Target, a DUF2577 family protein from Lactococcus: MMKARGGSEQDYSDEVLGTVLSVSPLQIWIDAKQILTEDFLELSALVQENKIHVSLPVSSGGKAEGEITLWRGLQDGDTVRMLRVQKGQRFIVLERT

Starting nanobody, numbered sequentially along the chain: QVQLQESGGGLVQAGGSLRLSCAASGSLLGFNYNGWYRQAPGKEREFVAGIFKSGNTKYADSVKGRFTISRDNDTVYLQMNSLKPEDTAVYYCAALLVISDSPHGFELYWGQGTQVTVSS

Here is the predicted structure of the unmutated complex.
Amino acid sequence: MMKARGGSEQDYSDEVLGTVLSVSPLQIWIDAKQILTEDFLELSALVQENKIHVSLPVSSGGKAEGEITLWRGLQDGDTVRMLRVQKGQRFIVLERT
Amino acid sequence: QVQLQESGGGLVQAGGSLRLSCAASGSLLGFNYNGWYRQAPGKEREFVAGIFKSGNTKYADSVKGRFTISRDNDTVYLQMNSLKPEDTAVYYCAALLVISDSPHGFELYWGQGTQVTVSS
């Protein structure tokens, strides 16, 4: 049975926790190891701000319009769960924890 | 390069308060993160509180509501209220500076530690 090893066609993945140091520029600190910058990061939809526009009729004859924020984006101090892929060359930011 | 020196530790009764200070040899205004960590005998160093360049703060669950981190131009503080015997440890301050051309992308500076002992 062939073992899956780094440096071949197979990549190892694991869960990594990080702390957001900055959003602009995006910088995520992995405790005692390194700071990841945008070149190493891919953000899932769950960590990007999601707003929807709503327009609801009201009994007074007009409509109530506005934005509803479904979830906020990242901010300094957030802890995020990430998936390390491509032997640590890329990290997918899955969600805030 | 910055040097950090903690002060304000000591012996205090349970329920008491202490304020730790961490004096930097230079300005902290450019630093991305400052933190307090602690290490009890036989245990690993653990996170206590952190403050980010934005002013956002973070706390370990065990100290929320009792401890407050703050900083000014050259000093980081930890106000510790309602102290418990389990808060007994050596407390270390840390400062993190992002360096764009460093292999790690940052420098992490540590103080020498200050002993906090909470008697019951």
């Amino acid at each position: 049975m062939m073992k899956a090893r780094g440096g071949s066609e197979q990549d190892y993945s694991d869960e990594v926790l990080g702390t957001v140091l900055s959003v602009s520029p995006l910088q995520i600190w992995i405790d005692a190891k390194q700071i990841l910058t945008e070149d190493f990061l891919e953000l899932s939809a769950l960590v990007q701000e999601n707003k929807i526009h709503v327009s609801l009729p009201v009994s007074s004859g007009g409509k109530a319009e506005g934005e509803i924020t479904l979830w906020r984006g990242l901010q300094d101090g957030d802890t995020v769960r990430m998936l390390r892929v491509q032997k640590g060359q890329r990290f997918i930011v899955l969600e805030r924890t | 390069q910055v040097q950090l020196q903690e002060s304000g530790g000591g012996l205090v009764q349970a329920g008491g308060s202490l304020r730790l200070s961490c004096a930097a040899s230079g300005s902290l205004l450019g630093f991305n993160y400052n933190g307090w960590y602690r290490q009890a005998p036989g245990k690993e160093r653990e996170f206590v509180a952190g403050i980010f360049k934005s002013g956002n703060t973070k706390y370990a669950d065990s100290v929320k509501g009792r401890f407050t981190i703050s900083r000014d131009n050259d000093t980081v503080y930890l106000q510790m209220n309602s102290l418990k015997p389990e808060d007994t440890a050596v407390y270390y301050c840390a400062a993190l500076l992002v360096i764009s051309d460093s292999p790690h992308g940052f420098e992490l500076y540590w103080g020498q530690g200050t002993q906090v002992t909470v008697s019951s």

Every structure and binding outcome here is computed, and none comes from a measurement.

## Variant 1

How are isoleucine in place of Val98, leucine in place of Phe106 and aspartate in place of Leu108, all in CDR3, expected to affect binding?

Result: Likely improved. Ile98 keeps valine's contact with target Gln27 and also reaches Leu21 and Ile35. Leu106 retains target Lys33 and Ile35, trading Gln34 for Leu21 and Trp29. Asp108 forms a salt bridge with target Lys33, where leucine had no steady contact. Fuller hydrophobic packing and charge pairing may both help. This becomes the working design.

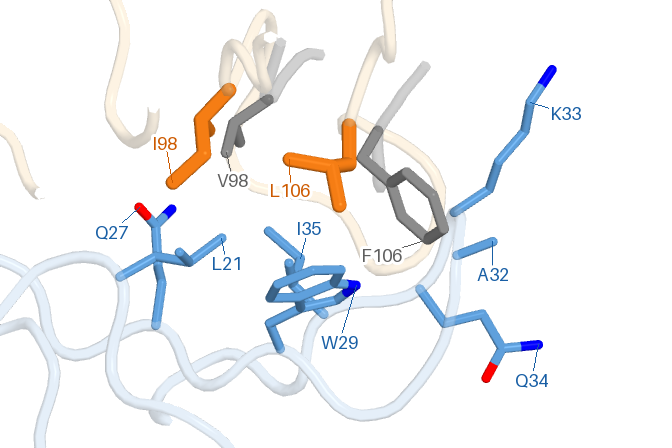
Leu106 and Ile98 (orange) over the old side chains (gray), with target residues (blue) including Leu21, Trp29 and Ile35. Dashes in these pictures mark polar contacts in a single prediction; the description keeps to bonds found in a majority of the models.

## Variant 2

Is tyrosine in place of Phe52, in CDR2, predicted to give a better binder?

Result: No, predicted worse. Both rings rest against target Thr19, Leu21, Asp76 and Gly77. Binder Ser54 gains packing on target Asp76, but binder Asn56 loses a hydrogen bond to it, so the added hydroxyl may unsettle the loop. Phe52 stays.

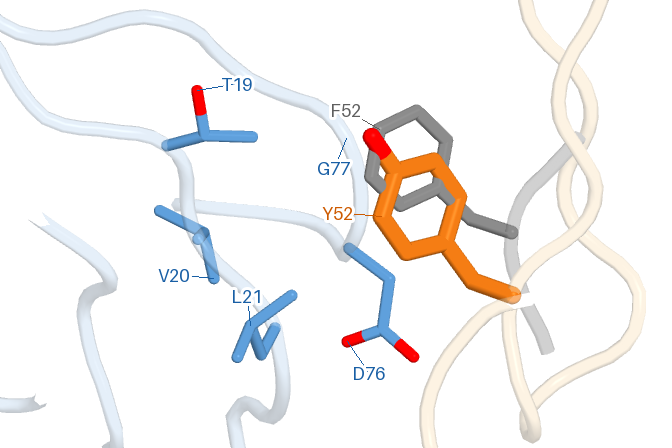
Tyrosine in place of Phe52, near target Thr19, Leu21 and Asp76.

## Variant 3

True or false: tyrosine in place of Lys53 and phenylalanine in place of Asn56 should improve predicted binding.

Result: False, it is predicted to be far worse, with no reliable placement on the target. Lys53 only grazes target Asp76, but Asn56 hydrogen-bonds to it, which a phenylalanine side chain cannot do. That loss may contribute. Neither edit is kept.

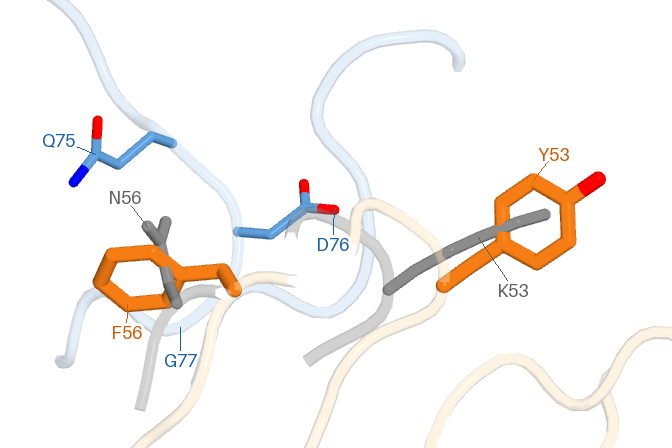
Phe56 and Tyr53 in the variant, with target Gln75, Asp76 and Gly77.

## Variant 4

Would ordering arginine in place of Leu97, in CDR3, be expected to give me a better binder?

Result: Yes, a better predicted binder. Neither side chain steadily touches the target, though binder Tyr33 regains packing on target Trp29 that variant 1 had lost. The benefit may be indirect, perhaps through loop shape. Arg97 joins the working design.

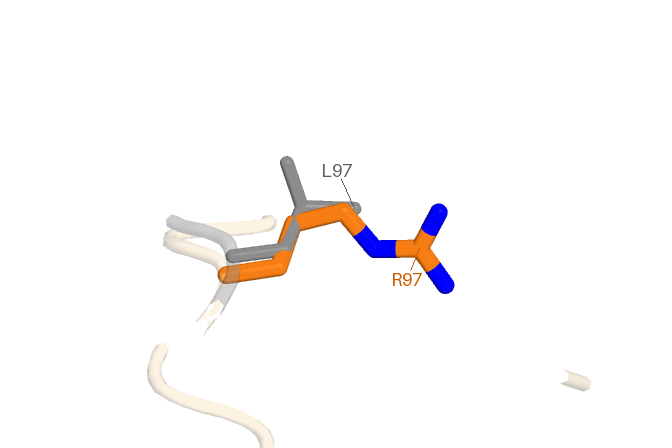
Arginine in place of Leu97, with no target residue close enough to draw.

## Variant 5

With Arg97 present, what is the expected outcome of tyrosine in place of Phe52?

Result: Likely much impaired. Phenylalanine sits against target Thr19, Leu21, Asp76 and Gly77, whereas the tyrosine variant finds no dependable binding position. The hydroxyl seems poorly accommodated in these surroundings, and Phe52 remains.

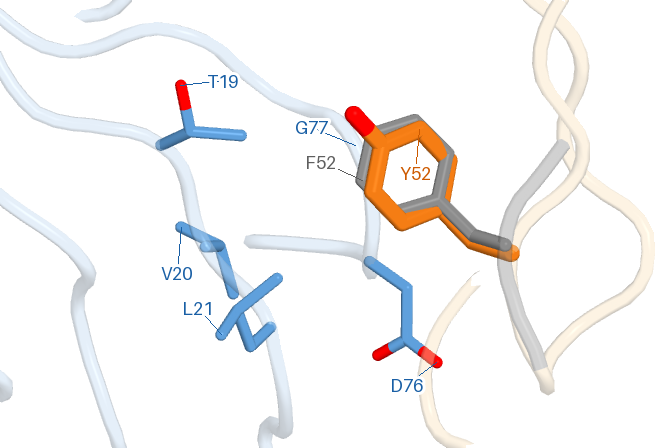
Tyrosine in place of Phe52, beside target Thr19, Leu21 and Gly77.

## Variant 6

Are methionine in place of Phe31 (CDR1) and glycine in place of Ser100 (CDR3) predicted to improve binding?

Result: No, predicted far worse, and the complex becomes uncertain. Phe31 has no steady target contact and Ser100 merely brushes target Ile35, so contacts do not explain this. Glycine might loosen the loop. Both edits are dropped.

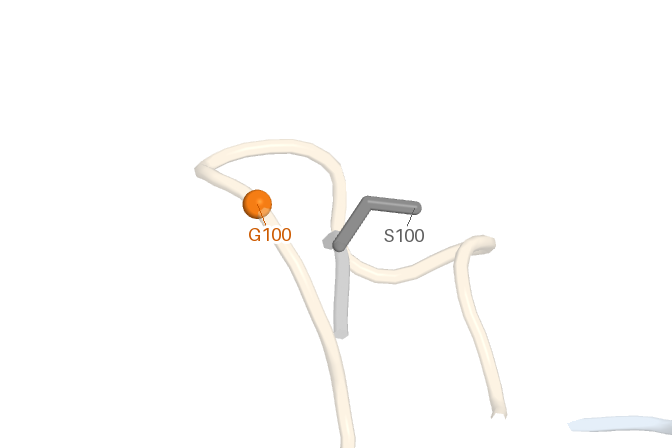
Glycine in place of Ser100, with no target residue in drawing range.

## Variant 7

True or false: arginine in place of Phe52, asparagine in place of Lys53 and aspartate in place of Leu106 should outperform the working design.

Result: False, predicted binding is far worse, with no convincing docked arrangement. Lys53 contributes little contact, but Phe52 covers target Leu21, and Leu106 meets target Trp29 and Ile35. Charges probably suit these greasy surfaces poorly. The edits are discarded.

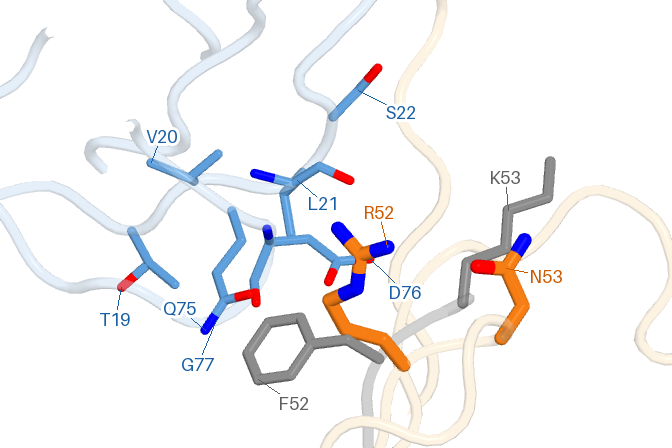
Arg52 and Asn53, laid onto the earlier pose, near target Leu21 and Asp76.

## Variant 8

Would ordering tyrosine in place of Phe52, serine in place of Pro103 and glycine in place of Leu106 be expected to give me a better binder?

Result: No, a far worse predicted binder, which sits differently. Gly106 lacks the side chain that packed on target Trp29, Lys33 and Ile35. Ser103 loses proline's backbone hydrogen bond to target Ile35, Tyr52 leaves target Thr19, and hydrogen bonds to target Asp76 and Gln27 disappear. None is kept.

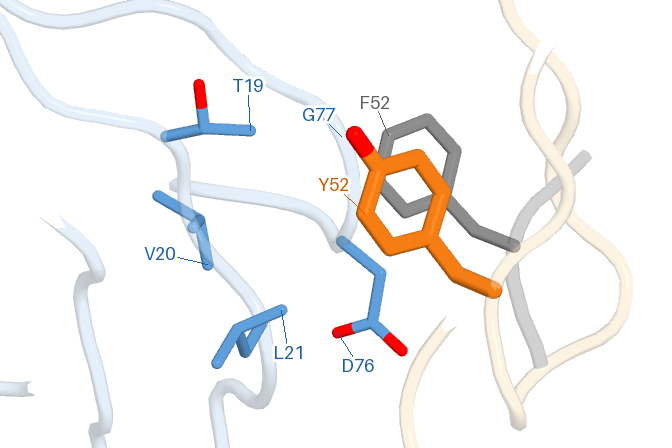
Tyrosine in place of Phe52, with target Leu21, Asp76 and Gly77.

## Variant 9

What is the expected outcome of valine in place of Leu106 and glutamate in place of Asp108?

Result: Likely impaired. Valine keeps target Lys33 and Ile35 but seems too short to reach Trp29. Glu108 only skims target Lys33, as Asp108 does at this stage. Binder Ile98 and Pro103 also lose their hold on target Ile35. The working design stands.

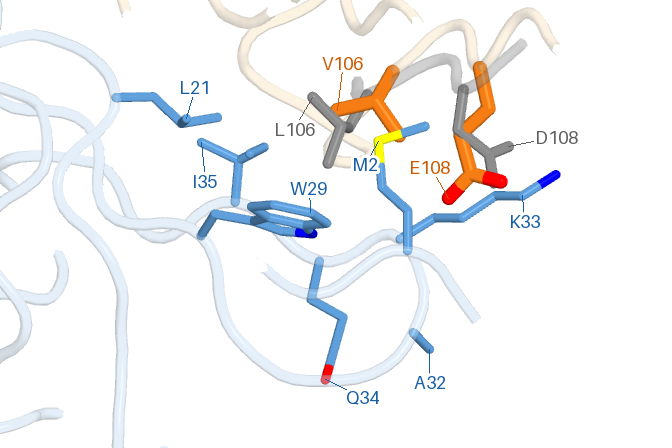
Val106 and Glu108 in the variant, with target Trp29, Lys33 and Ile35.

## Variant 10

Are histidine in place of Ile98 and tyrosine in place of Asp101 predicted to make a better binder?

Result: No, predicted far worse, without a trustworthy pose. Ile98 fits against target Leu21, Gln27 and Ile35, while Asp101 hydrogen-bonds to Gln27 and leans on Thr37. Bulkier, polar rings may disrupt either fit. Both edits are rejected.

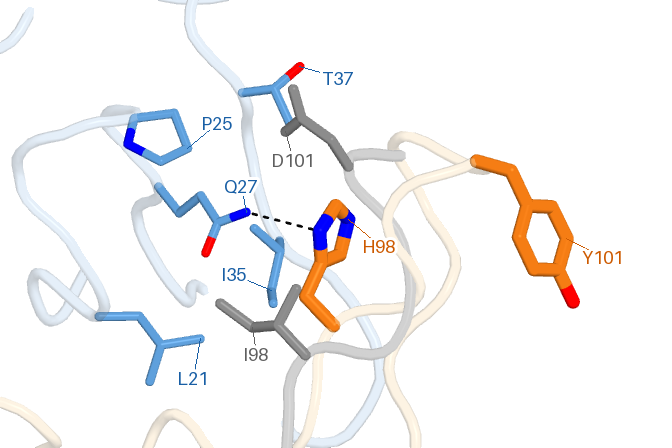
His98 and Tyr101 in the variant, with target Leu21, Gln27, Ile35 and Thr37.

## Variant 11

True or false: leucine in place of Ser102 and histidine in place of Pro103 should improve predicted binding.

Result: False, it is expected to underperform badly. The binder shifts, and neither new residue steadily touches the target. Ser102 had only slight contact, but Pro103 packed on target Phe40 and made a backbone hydrogen bond with Ile35. Proline's rigidity may hold CDR3 in shape. Neither edit carries forward.

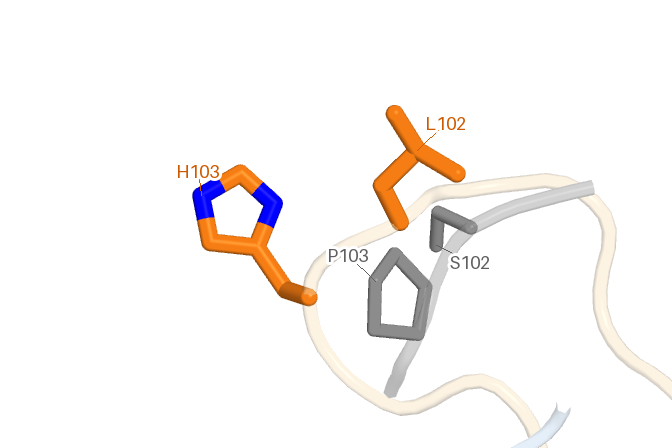
His103 and Leu102, with the old binder laid onto the new pose and no target residue near enough to draw.

## Variant 12

Would ordering glutamate in place of Tyr33 (CDR1) and tyrosine in place of Phe52 be expected to give me a better binder?

Result: Yes, a better predicted binder. Glu33 gives up tyrosine's packing on target Trp29, and Tyr52 keeps target Leu21, Asp76 and Gly77 but not Thr19. Binder Asn32 gains a hydrogen bond to the backbone of target Leu21. Binder Lys58 trades its bond to target Gly77 for a salt bridge with Asp78, despite the like-charged Arg72 nearby. Since Tyr52 alone fared poorly, removing the ring at binder position 33 may make room for it, though Glu33 is untested alone. Both join the working design.

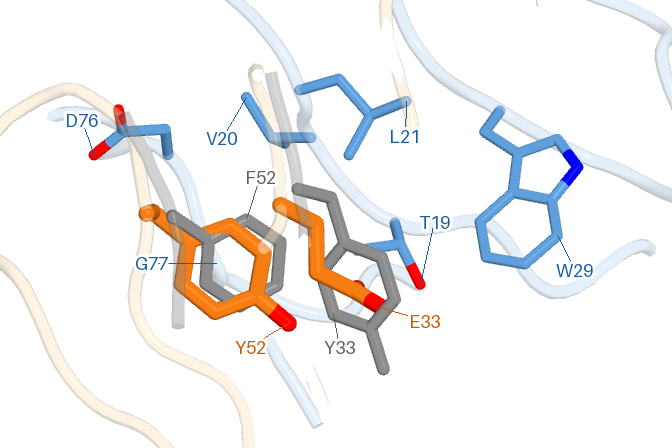
Tyr52 and Glu33 in the variant, with target Leu21, Trp29 and Asp76.

## Variant 13

What is the expected outcome of tyrosine in place of His104, in CDR3?

Result: Likely comparable. Either ring makes only glancing contact with target Lys33, which may be why the swap matters little. His104 is retained.

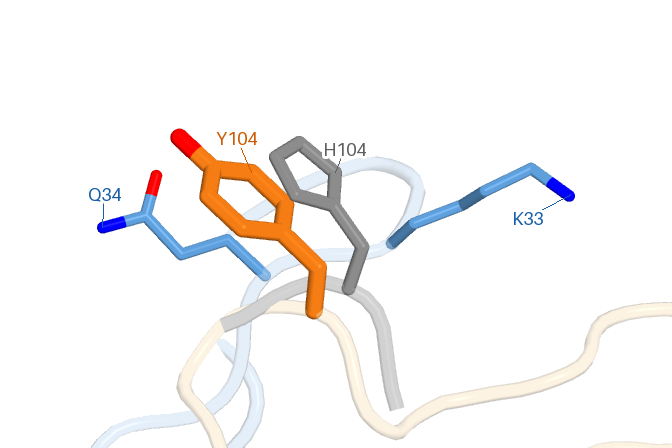
Tyrosine in place of His104, near target Lys33 and Gln34.

## Variant 14

Are histidine in place of Tyr52 and tryptophan in place of His104 predicted to bind better?

Result: No, predicted far worse, with no settled placement. Histidine's smaller ring may cover target Leu21, Asp76 and Gly77 less well. His104 hardly meets the target, but tryptophan's bulk could also interfere. Both edits are dropped.

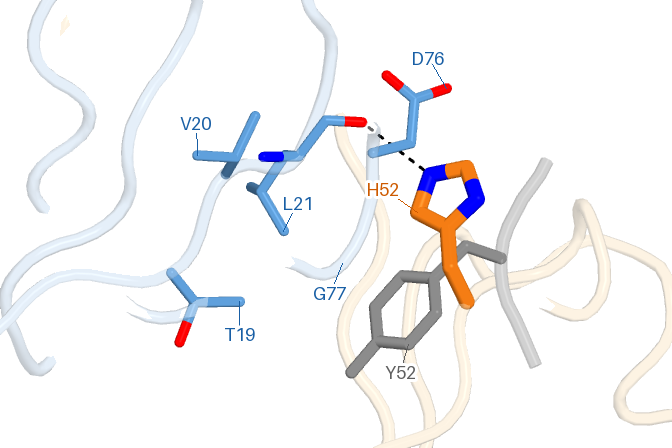
Histidine in place of Tyr52, with target Leu21, Asp76 and Gly77.

## Variant 15

True or false: methionine in place of Tyr52, histidine in place of Ile98 and alanine in place of Pro103 should outperform the working design.

Result: False, it is predicted to fall far short, and its docking is unreliable. Two side chains that pack on target Leu21 change together, along with the proline whose backbone bonds to target Ile35, so no single cause stands out. None is adopted.

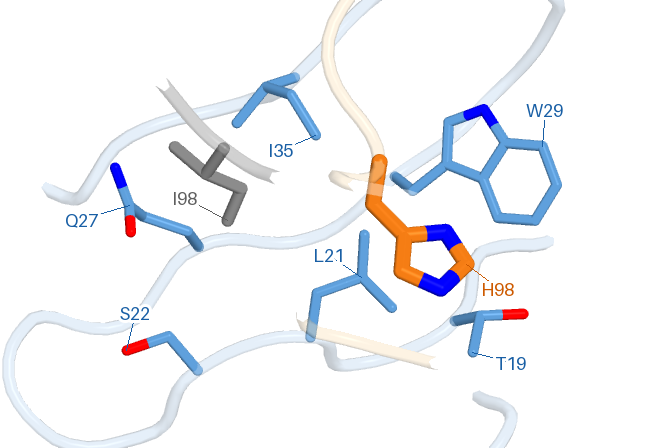
Histidine in place of Ile98, laid onto the earlier pose, near target Leu21, Gln27 and Ile35.

## Variant 16

Would ordering tyrosine in place of both Ile98 and Pro103, plus glutamate in place of Leu106, be expected to give me a better binder?

Result: No, a far worse predicted binder, lacking a credible pose. All three original residues contact target Ile35. Two large rings and a charge probably fit that hydrophobic spot badly. The working design is unchanged.

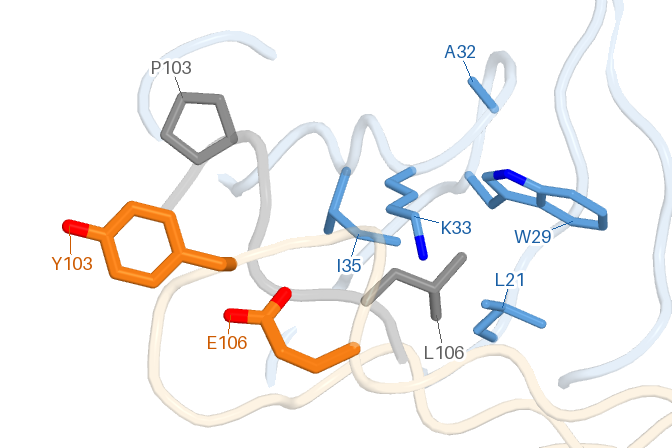
Tyr103 and Glu106, laid onto the earlier pose, near target Trp29, Lys33 and Ile35.

## Variant 17

What is the expected outcome of threonine in place of Ile99, tyrosine in place of His104 and phenylalanine in place of Gly105?

Result: Likely improved. Tyr104 now packs against target Ile35 and Thr37, while Phe105 touches the target only lightly and Thr99, like isoleucine, has no steady contact. Binder Leu106 gains a backbone hydrogen bond with target Lys33, although Pro103 loses its own to target Ile35. Tyr104 alone made little difference, so its neighbors may reposition it. All three are kept.

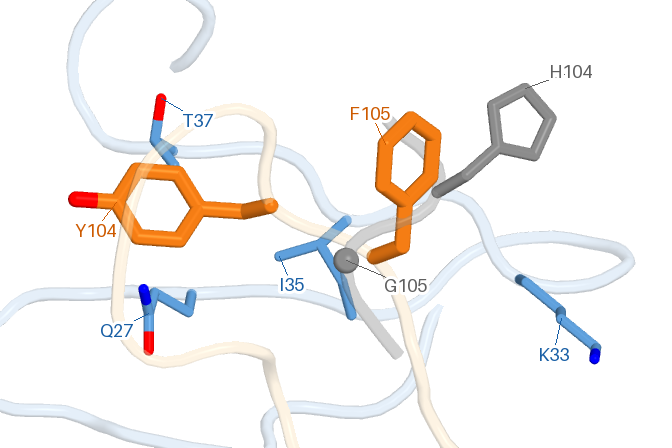
Tyr104 and Phe105, with the old binder laid onto the new pose, near target Lys33, Ile35 and Thr37.

## Variant 18

Are alanine in place of Asn32, glycine in place of Asn56 and leucine in place of Lys58 predicted to improve binding?

Result: No, predicted far worse, and the binder cannot be placed with confidence. The asparagines hydrogen-bond to the target backbone at Leu21 and Asp76, and Lys58 pairs with target Asp78. Removing these polar groups together probably costs too much anchoring. The edits are discarded.

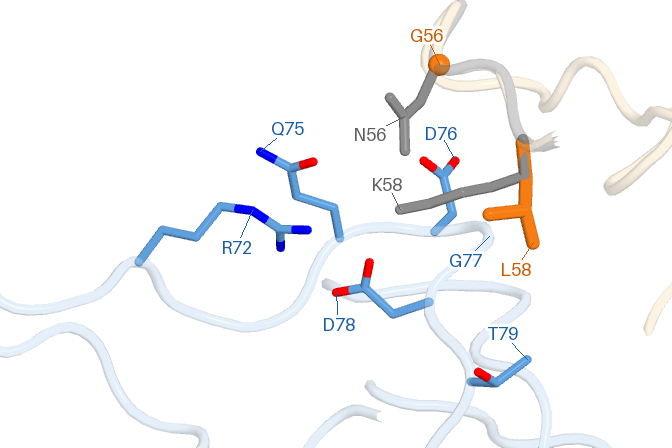
Leu58 and Gly56, laid onto the earlier pose, near target Arg72, Asp76 and Asp78.

## Variant 19

True or false: histidine in place of Ser54 (CDR2), asparagine in place of Phe105 and methionine in place of Leu106 should improve predicted binding.

Result: False, it is predicted to be far worse. His54 keeps one of serine's two hydrogen bonds to target Asp76. Met106 still packs on target Trp29 and Ile35 but loses Lys33, backbone bond included, and Asn105 no longer brushes Ile35. Binder Lys58 also loses its salt bridge. These losses may add up, and none of the edits is kept.

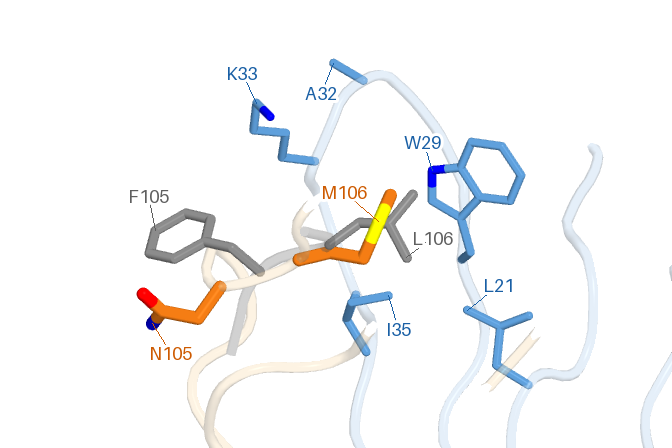
Met106 and Asn105 in the variant, with target Trp29, Lys33 and Ile35.

## What the predictions favor

The best design is variant 17, predicted to bind far better than the starting nanobody: QVQLQESGGGLVQAGGSLRLSCAASGSLLGFNENGWYRQAPGKEREFVAGIYKSGNTKYADSVKGRFTISRDNDTVYLQMNSLKPEDTAVYYCAALRITSDSPYFLEDYWGQGTQVTVSS

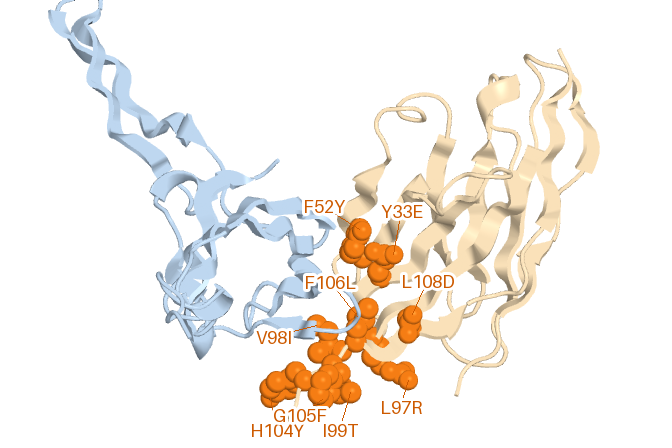
The final complex, with the target pale blue, the binder pale orange and side chains that differ from the start as orange spheres.

The predictions favor hydrophobic cover over target Leu21, Trp29 and Ile35, supplied by binder Leu96, Ile98 and Leu106, with Tyr104 extending to target Thr37. Binder position 52 appears to need a six-membered aromatic ring, with tyrosine favored only alongside Glu33.

Polar anchors surround this patch. Binder Asn32 bonds to the backbone of target Leu21, Ser54 and Asn56 hold target Asp76, and Lys58 and Asp108 pair with target Asp78 and Lys33, respectively. Arg97 helps predicted binding without steady contact.

The predictions argue against charged residues at binder positions 52 and 106, rings at 98, shortening Leu106, replacing Pro103 or stripping the polar anchors. Most of these warnings come from combined edits, so the blame on any one position remains an inference.